# Mutational analysis of an antibody Fv modelled against DamX

The starting design was an antibody Fv whose heavy chain (HC) and light chain (LC) both lay against the cell division protein DamX of Pseudomonas fluorescens.

Target sequence: MTVAKAAGGSWYAGQPTGNYVVQILGTSSESAAQNFVKEQGGEYRYFKKVLNGKPLYVITYGNFANRDAAVSAIKALPAKVQAGKPWPRTVASVQQELATTR

Starting design: VH: QVQLQQSGPELEKPGASVKISCKASGYTFTDYFMNWVKQSHGKSLEWIGLIDPEDGYTSYNQKFRGKATLTVDKSSSTAYMDLLSLTSEDSAVYFCAREDKRNQLDVYWGSGTPVTVSS VL: DIELTQSPAIMSASPGEKVTMTCSASSSDLLIHWYQQKSGTSPKRWIYDASVLESGVPGRFSGSGSGNSYSLTISSVEAEDDATYYCQQDMYAPFTFGSGTKVEIK

Predicted structure:
Amino acid sequence: MTVAKAAGGSWYAGQPTGNYVVQILGTSSESAAQNFVKEQGGEYRYFKKVLNGKPLYVITYGNFANRDAAVSAIKALPAKVQAGKPWPRTVASVQQELATTR
Amino acid sequence: QVQLQQSGPELEKPGASVKISCKASGYTFTDYFMNWVKQSHGKSLEWIGLIDPEDGYTSYNQKFRGKATLTVDKSSSTAYMDLLSLTSEDSAVYFCAREDKRNQLDVYWGSGTPVTVSS
Amino acid sequence: DIELTQSPAIMSASPGEKVTMTCSASSSDLLIHWYQQKSGTSPKRWIYDASVLESGVPGRFSGSGSGNSYSLTISSVEAEDDATYYCQQDMYAPFTFGSGTKVEIK
């Protein structure tokens, strides 16, 4: 399996594929993603993917053993983040997106 | 071809309730959030909330809590919004808008449902 | 709620003129999108993430900005640009819209 070389990508490659993360948002600006992660603290991370030839930086929260744990964790997020667009997704799906770049 | 077919215009009296539908076709319904947006005549757009059709997760603008209720029927690929206790302030065009959960670059708006509340 | 203030509320332009409209945010470093809405139609996302044009948007459109201040520019307006343009922040719920800038082409 090809490990992604994007910012933060090695962390996701090291996690169990059946675990879940909560996708928070995507942005074309790496500085915006970095600022979000910096302001929100240590359980937030981001990875880079390429979509239609352009970079997209995707911010995720946490690392959960199953979907129910990820869904429960959404309820503990700040109201503005919880009220947004949280999407529980597998680590495998993130690894797949990281692996499809060239 | 992607379509969001919204239900037709509604004319209601104050105090009534209305249920607006948004039938999706041409894509995988559960891959997209469904947003709802209000546009009063001559005014800007207001985000009401969204629903994830996969598991029924909802997020509401606090202004619309108690006013709007979002639901889906996965078997018919239809999203619904119930508006309760109508007043003249609820007169508006209401849009559904799907949004790709994965890449957020793919947004498509329905044609809108006019709701008129008259005394 | 994050407030987006658009200016001007209304503007007129002749074909070929350059127009610029602004969106001022009450909080910094947001995810800003622009929508175009023609009379009697649904809004269409026109520019996303401040500066990236949606597919099919003419090259005469551009977006810029950061921090608290964003702008949309049409380098040489055409008749079909007659519409209302809304900015939207898409970072923190509720996802608020600006009040709009109506562009009237003579």

All structures and binding outcomes were computed, and none was tested experimentally. Numbering is sequential along each chain, and residues without an HC or LC prefix belong to the target.

Lys85, in a target loop, formed salt bridges with HC Glu99 and LC Asp90 and was flanked by HC Phe33, HC Leu50 and LC Phe95. CDR-H3 reached across the strands bearing Gln23, Leu51 and Trp87. HC Asp55 paired with the helical Arg67, and LC Asp49 hydrogen-bonded to Thr27 and Ser28. Each mutant was compared with the best design then available, termed the parent sequence.

## 1. CDR-H2 and CDR-H3

The first mutant combined HC Tyr57→Lys, HC Arg102→Tyr and HC Gln104→Phe. HC Tyr57 had contacted Gln82 and Pro86, HC Arg102 had touched Gln23, Lys49 and Trp87, and HC Gln104 had hydrogen-bonded to the Gly26 backbone. Together, the mutations yielded a much looser predicted binder. No reliable binding mode emerged, and no single mutation could be blamed.

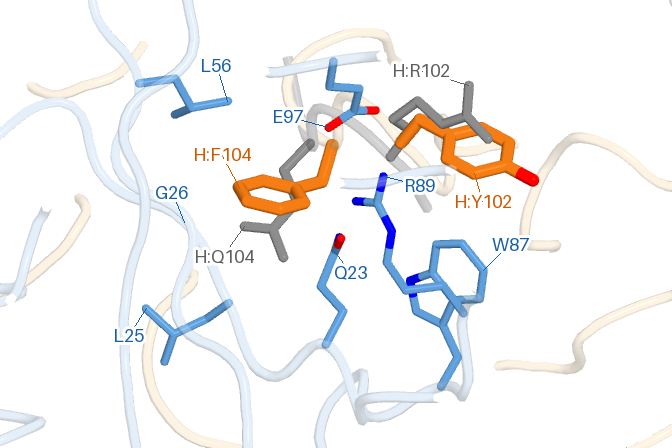
HC Arg102→Tyr and HC Gln104→Phe near Gly26, Trp87 and Arg89, with old side chains in gray, new ones in orange and target residues in blue. Each close-up shows one of several predicted models, with close polar atoms joined by dashes; the text counts only contacts that most of the models share.

## 2. CDR-L3

LC Met91→Lys replaced a side chain resting on Phe36. When it was introduced into the parent sequence, predicted binding was greatly weakened. The Fv could not be placed with confidence, so no new contacts were available to explain the loss.

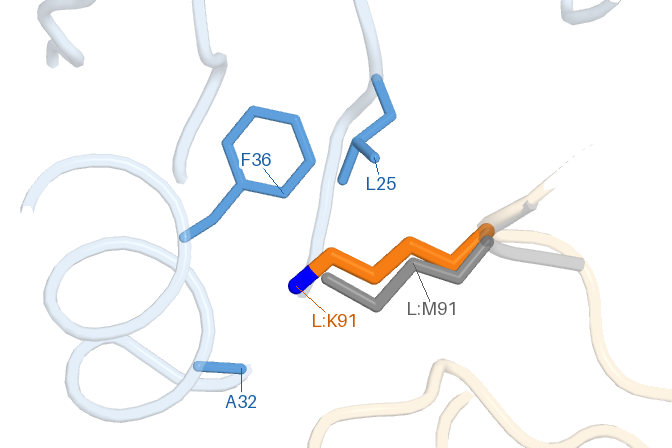
LC Met91→Lys, overlaid on the parent pose, near Leu25 and Phe36.

## 3. The three HC loops

HC Phe33→Gly and HC Leu50→Ile altered two neighbours of Lys85, while HC Leu105→Ile altered a contact with Leu51. Relative to the parent sequence, they made the modelled interaction far weaker, with no dependable pose. Removing an aromatic wall beside Lys85 was a plausible but unisolated cause.

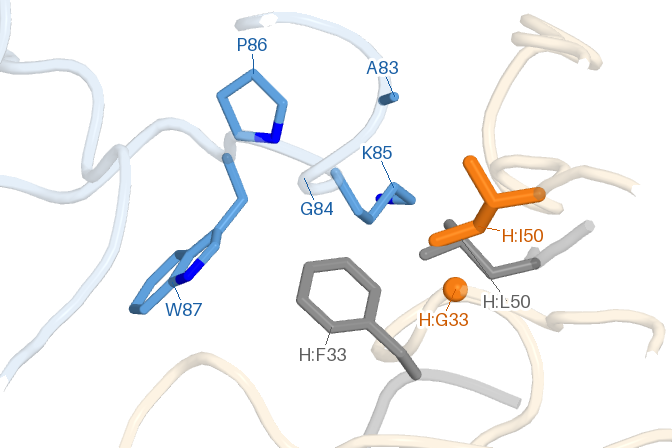
HC Leu50→Ile and HC Phe33→Gly near Lys85 and Trp87.

## 4. CDR-H1, CDR-H3 and CDR-L3

HC Phe33→Leu and HC Glu99→Asp shortened two partners of Lys85, and LC Met91→Ser shortened the residue on Phe36. In their presence, predicted binding appeared sharply diminished, and the complex was left undefined. Aspartate kept the charge but may have lacked the reach, although the other mutations could equally have been responsible.

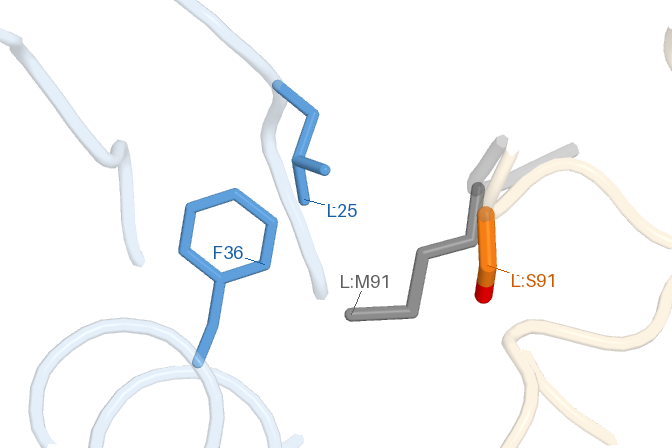
LC Met91→Ser, overlaid on the parent pose, near Leu25 and Phe36.

## 5. CDR-H1, CDR-H3 and CDR-L3

HC Tyr32→Phe, at a position without steady target contact, was combined with HC Gln104→Pro and LC Met91→Lys, where the old residues met Gly26 and Phe36, respectively. When introduced into this binder, the set improved predicted binding, and it became the parent sequence.

HC Pro104 lay against Gly26, LC Lys91 touched Leu25 and Phe36, and HC Phe32 made no lasting contact. HC Leu105 moved from Leu51 to Thr27 and Leu56, and HC Asn103 gained a hydrogen bond to Lys49, while HC Tyr57 and HC Ser59 lost theirs to the target backbone. Proline may have stiffened CDR-H3 favourably, but it was not tested alone. Since LC Met91→Lys had fared badly by itself, its effect evidently depended on its companions.

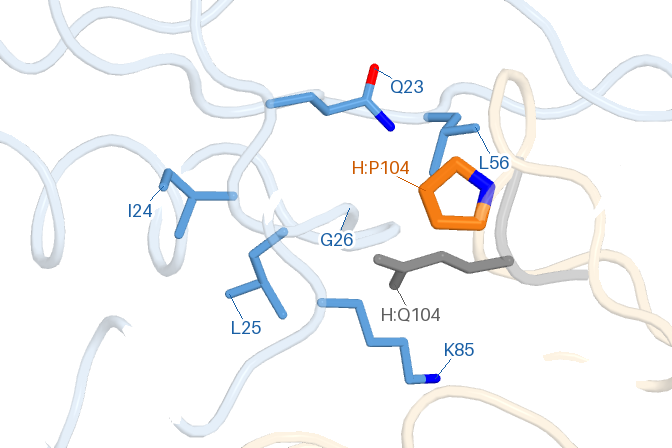
HC Gln104→Pro near Leu25, Gly26 and Leu56.

## 6. CDR-H3

HC Leu105→Ile reshaped the side chain lying on Thr27 and Leu56. Upon this mutation, the complex was predicted to form about as readily, and the parent was kept. The isoleucine contacted Leu51 and Leu56, suggesting that either isomer could cover this hydrophobic patch.

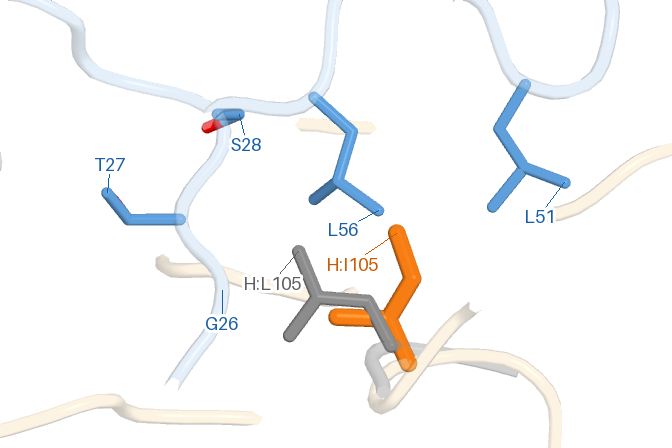
HC Leu105→Ile near Thr27, Leu51 and Leu56.

## 7. CDR-H1

HC Phe29→Asp changed a residue with no persistent target contact. It yielded a tighter predicted binder and was carried forward. The aspartate likewise stayed off the target, but HC Glu54 gained a hydrogen bond to Trp87. The benefit was presumably indirect, through loop shape or added negative charge facing a basic target.

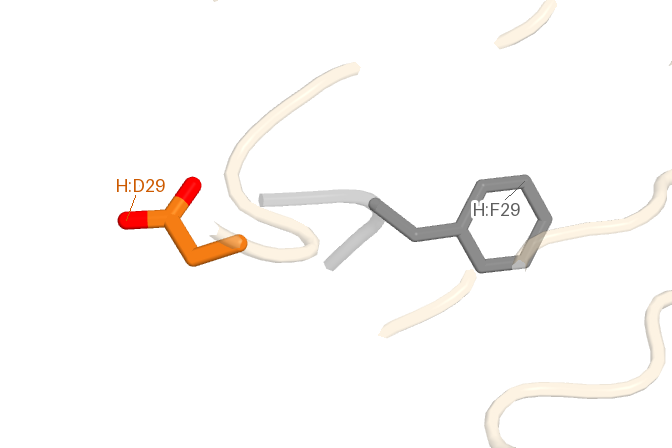
HC Phe29→Asp, with the old binder overlaid on the new pose and no target residue near enough to draw.

## 8. CDR-H3 and CDR-L3

HC Glu99→Tyr, HC Asn103→Glu and LC Ala93→Ser were made together. The old residues had engaged, in turn, Lys85, Lys49 with Leu51, and the Ala83 backbone. With these mutations in the parent sequence, predicted binding was severely weakened and no credible pose remained. Losing a salt bridge to Lys85 was a likely, though unproven, contributor.

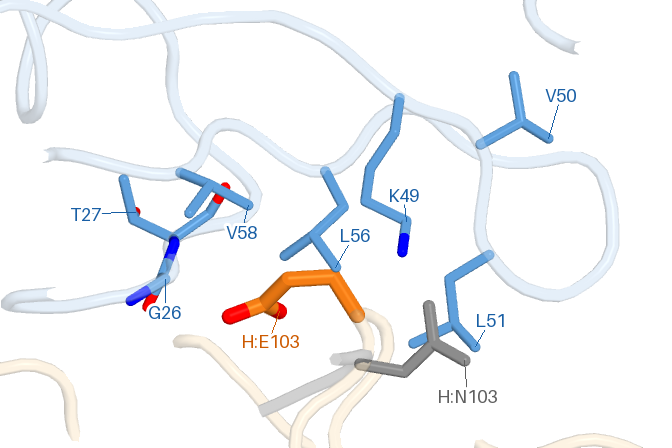
HC Asn103→Glu, overlaid on the parent pose, near Lys49 and Leu51.

## 9. CDR-H3

HC Leu105→Gly removed the side chain covering Thr27 and Leu56. Relative to the parent sequence, it made the computed interaction much weaker, leaving the pose uncertain. Given that isoleucine was tolerated, the position probably needed hydrophobic bulk, and glycine may also have loosened the loop.

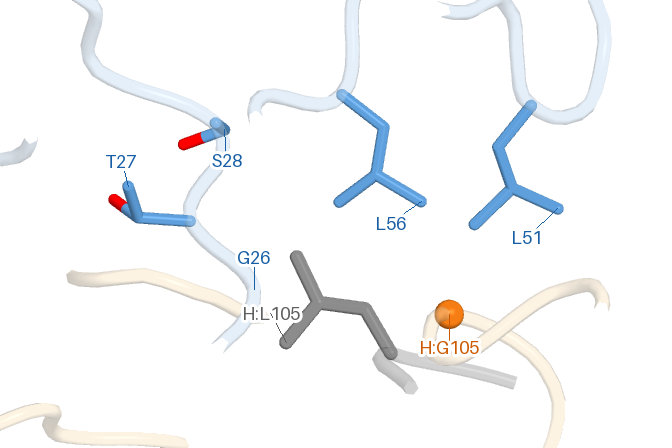
HC Leu105→Gly, overlaid on the parent pose, near Thr27 and Leu56.

## 10. CDR-L3

LC Phe95→Met exchanged a ring lying against Lys85 for a flexible chain. In its presence, modelled binding appeared greatly diminished, without a reliable pose. Hydrophobicity alone seemed insufficient, perhaps because a flat, rigid ring better supported the lysine.

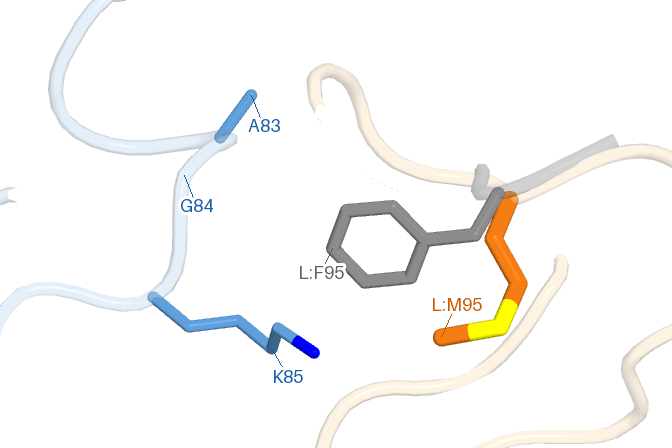
LC Phe95→Met near Gly84 and Lys85.

## 11. CDR-H1 and CDR-H3

HC Asp31→Glu was combined with HC Lys101→Met and HC Asn103→His. HC Asp31 had grazed Trp87, HC Lys101 had met Trp87 and Gln23, and HC Asn103 had contacted Lys49 and Leu51. When introduced into this binder, the three strongly impaired predicted binding. Without a trustworthy complex, the cause remained unresolved.

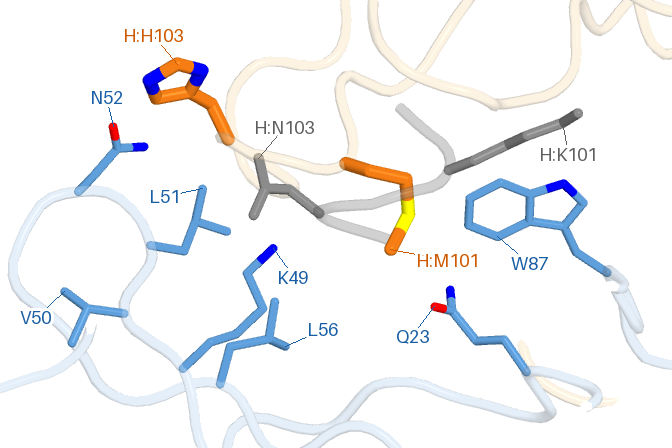
HC Lys101→Met and HC Asn103→His, overlaid on the parent pose, near Lys49, Leu51 and Trp87.

## 12. CDR-H2

HC Asp52→Asn neutralised a residue that only brushed Trp87. Upon this mutation, the complex was predicted to form far less readily. The asparagine still brushed Trp87, but HC Asp55 no longer packed against Arg67. So small a shift hardly explained the loss, although the carboxylate may have organised CDR-H2 or complemented the target's positive charge.

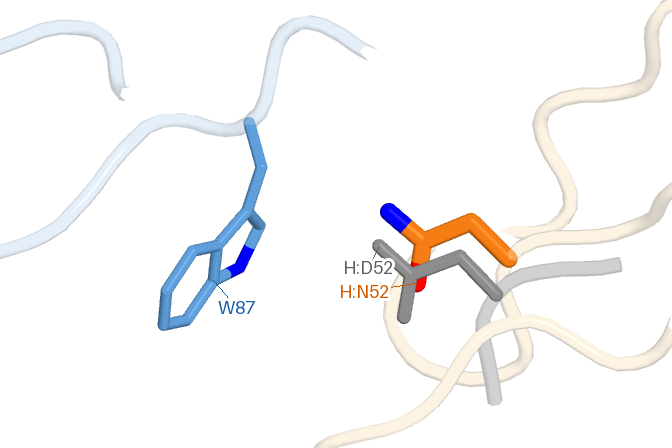
HC Asp52→Asn beside Trp87.

## 13. CDR-H3

HC Leu105→Ile was revisited in the parent carrying HC Asp29, where the leucine still lay on Thr27 and Leu56. It yielded a predicted binder equivalent to the parent and was not adopted. The isoleucine settled on Leu51, and LC Tyr48 gained a hydrogen bond to the Gly26 backbone, while HC Arg102 lost a salt bridge with Glu97. These and other shifts apparently balanced out.

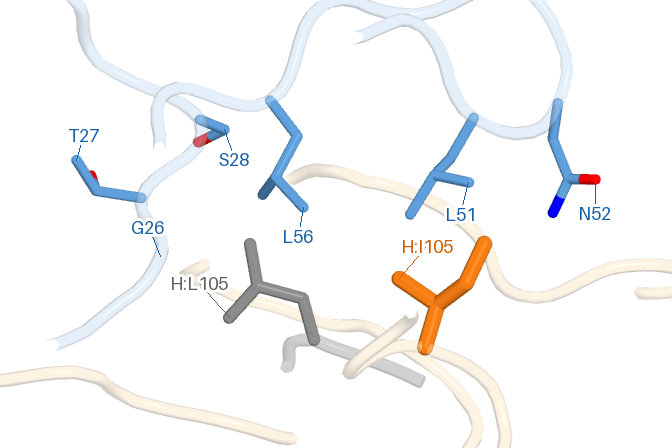
HC Leu105→Ile near Thr27, Leu51 and Leu56.

## 14. LC framework

LC Tyr48→Phe removed the hydroxyl from a residue in marginal contact with Leu51 and Lys54. When it was introduced into the parent sequence, predicted binding was improved, and the mutation was retained.

The phenylalanine packed against Leu56, HC Leu105 returned to Leu51, and HC Phe33 reached Trp87. Polar contacts from HC Glu54 to Trp87, HC Arg102 to Glu97 and HC Asn103 to Lys49 disappeared. A wholly nonpolar ring probably suited the leucine patch well enough to outweigh them.

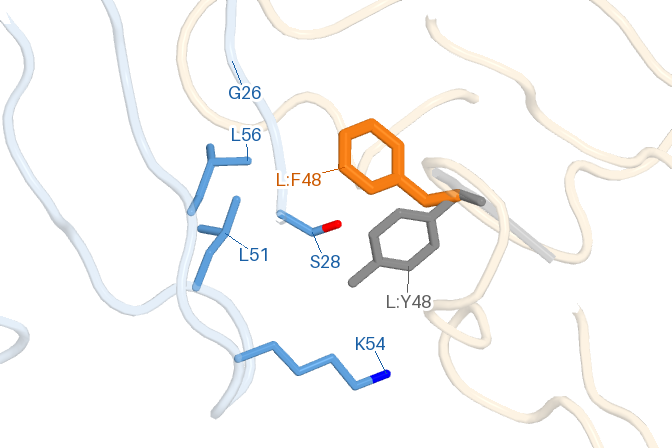
LC Tyr48→Phe near Leu51, Lys54 and Leu56.

## 15. CDR-H2 and CDR-H3

HC Glu54→Asp and HC Asp106→Glu changed residues at the fringes of Arg67 and Asn52, respectively, and accompanied HC Leu105→Ile at Leu51. Relative to the parent sequence, they made the predicted interaction far weaker, and no pose was convincing. Because isoleucine had been neutral in earlier parents, suspicion fell on the altered lengths of the acidic side chains.

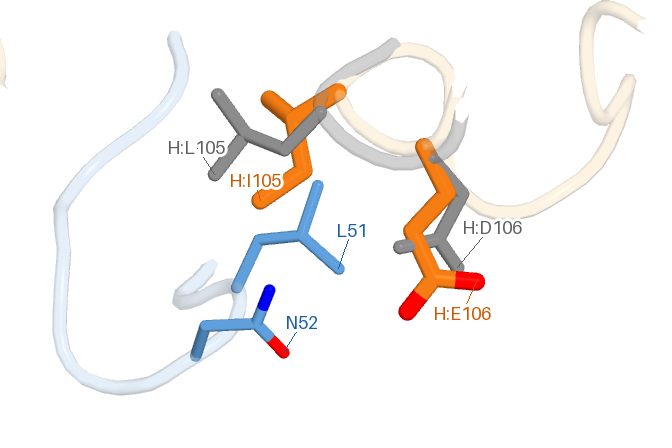
HC Leu105→Ile and HC Asp106→Glu, overlaid on the parent pose, near Leu51 and Asn52.

## 16. CDR-L1

LC Asp29→Tyr placed a large ring at a position lacking stable target contact. In its presence, computed binding appeared much diminished. The tyrosine reached Asn35, and other contacts formed at Pro86 and Ala83, but HC Phe33 left Trp87, HC Leu105 left Leu51, and LC Tyr92 left Ala83. The new peripheral contact may have displaced more valuable packing, and the lost charge may also have mattered.

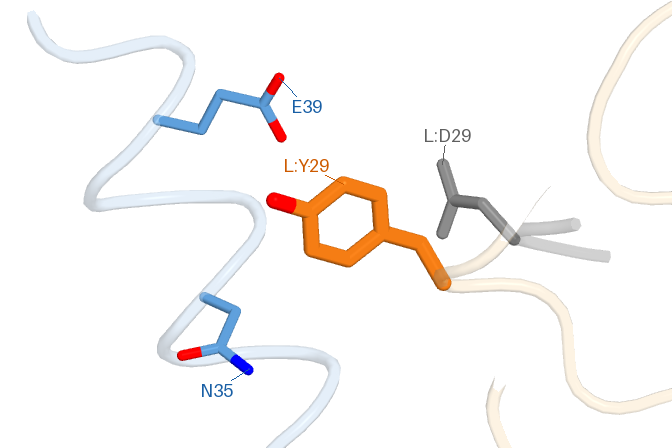
LC Asp29→Tyr near Asn35 and Glu39.

## The resulting design and the preferences of DamX

Mutant 14 was the best design overall, with a confidently modelled interface and far better predicted binding than the start. It carried HC Phe29→Asp, HC Tyr32→Phe, HC Gln104→Pro, LC Tyr48→Phe and LC Met91→Lys.

Final design: VH: QVQLQQSGPELEKPGASVKISCKASGYTDTDFFMNWVKQSHGKSLEWIGLIDPEDGYTSYNQKFRGKATLTVDKSSSTAYMDLLSLTSEDSAVYFCAREDKRNPLDVYWGSGTPVTVSS VL: DIELTQSPAIMSASPGEKVTMTCSASSSDLLIHWYQQKSGTSPKRWIFDASVLESGVPGRFSGSGSGNSYSLTISSVEAEDDATYYCQQDKYAPFTFGSGTKVEIK

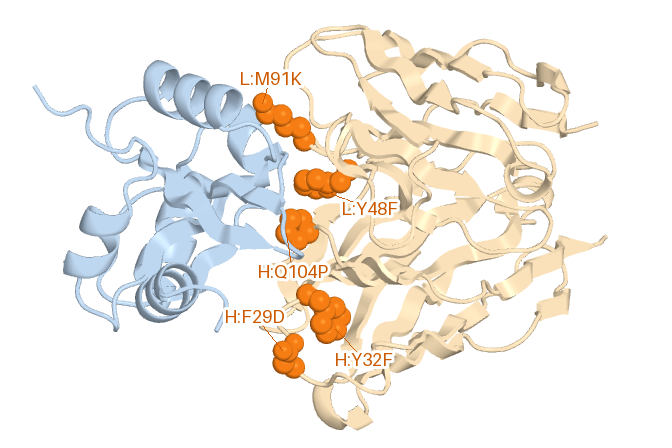
The whole final complex, with the target in pale blue, the binder in pale orange and mutated side chains as orange spheres.

The predictions favoured enclosing Lys85 with acids at HC Glu99 and LC Asp90 and rings at HC Phe33 and LC Phe95, although only the last was tested alone. At Leu51 and Leu56 they favoured nonpolar cover from LC Phe48, HC Pro104 and a leucine or isoleucine at HC position 105. The interface also retained HC Lys101 and HC Arg102 on Trp87, HC Asp55 paired with Arg67, and LC Asp49 bonded to Thr27 and Ser28.

Aspartate was preferred to the alternative examined at HC positions 29 and 52 and LC position 29, despite little or no direct contact. The predictions argued against neutralising these acids, stripping the side chain from HC position 105, or replacing the ring of LC Phe95 with a flexible chain.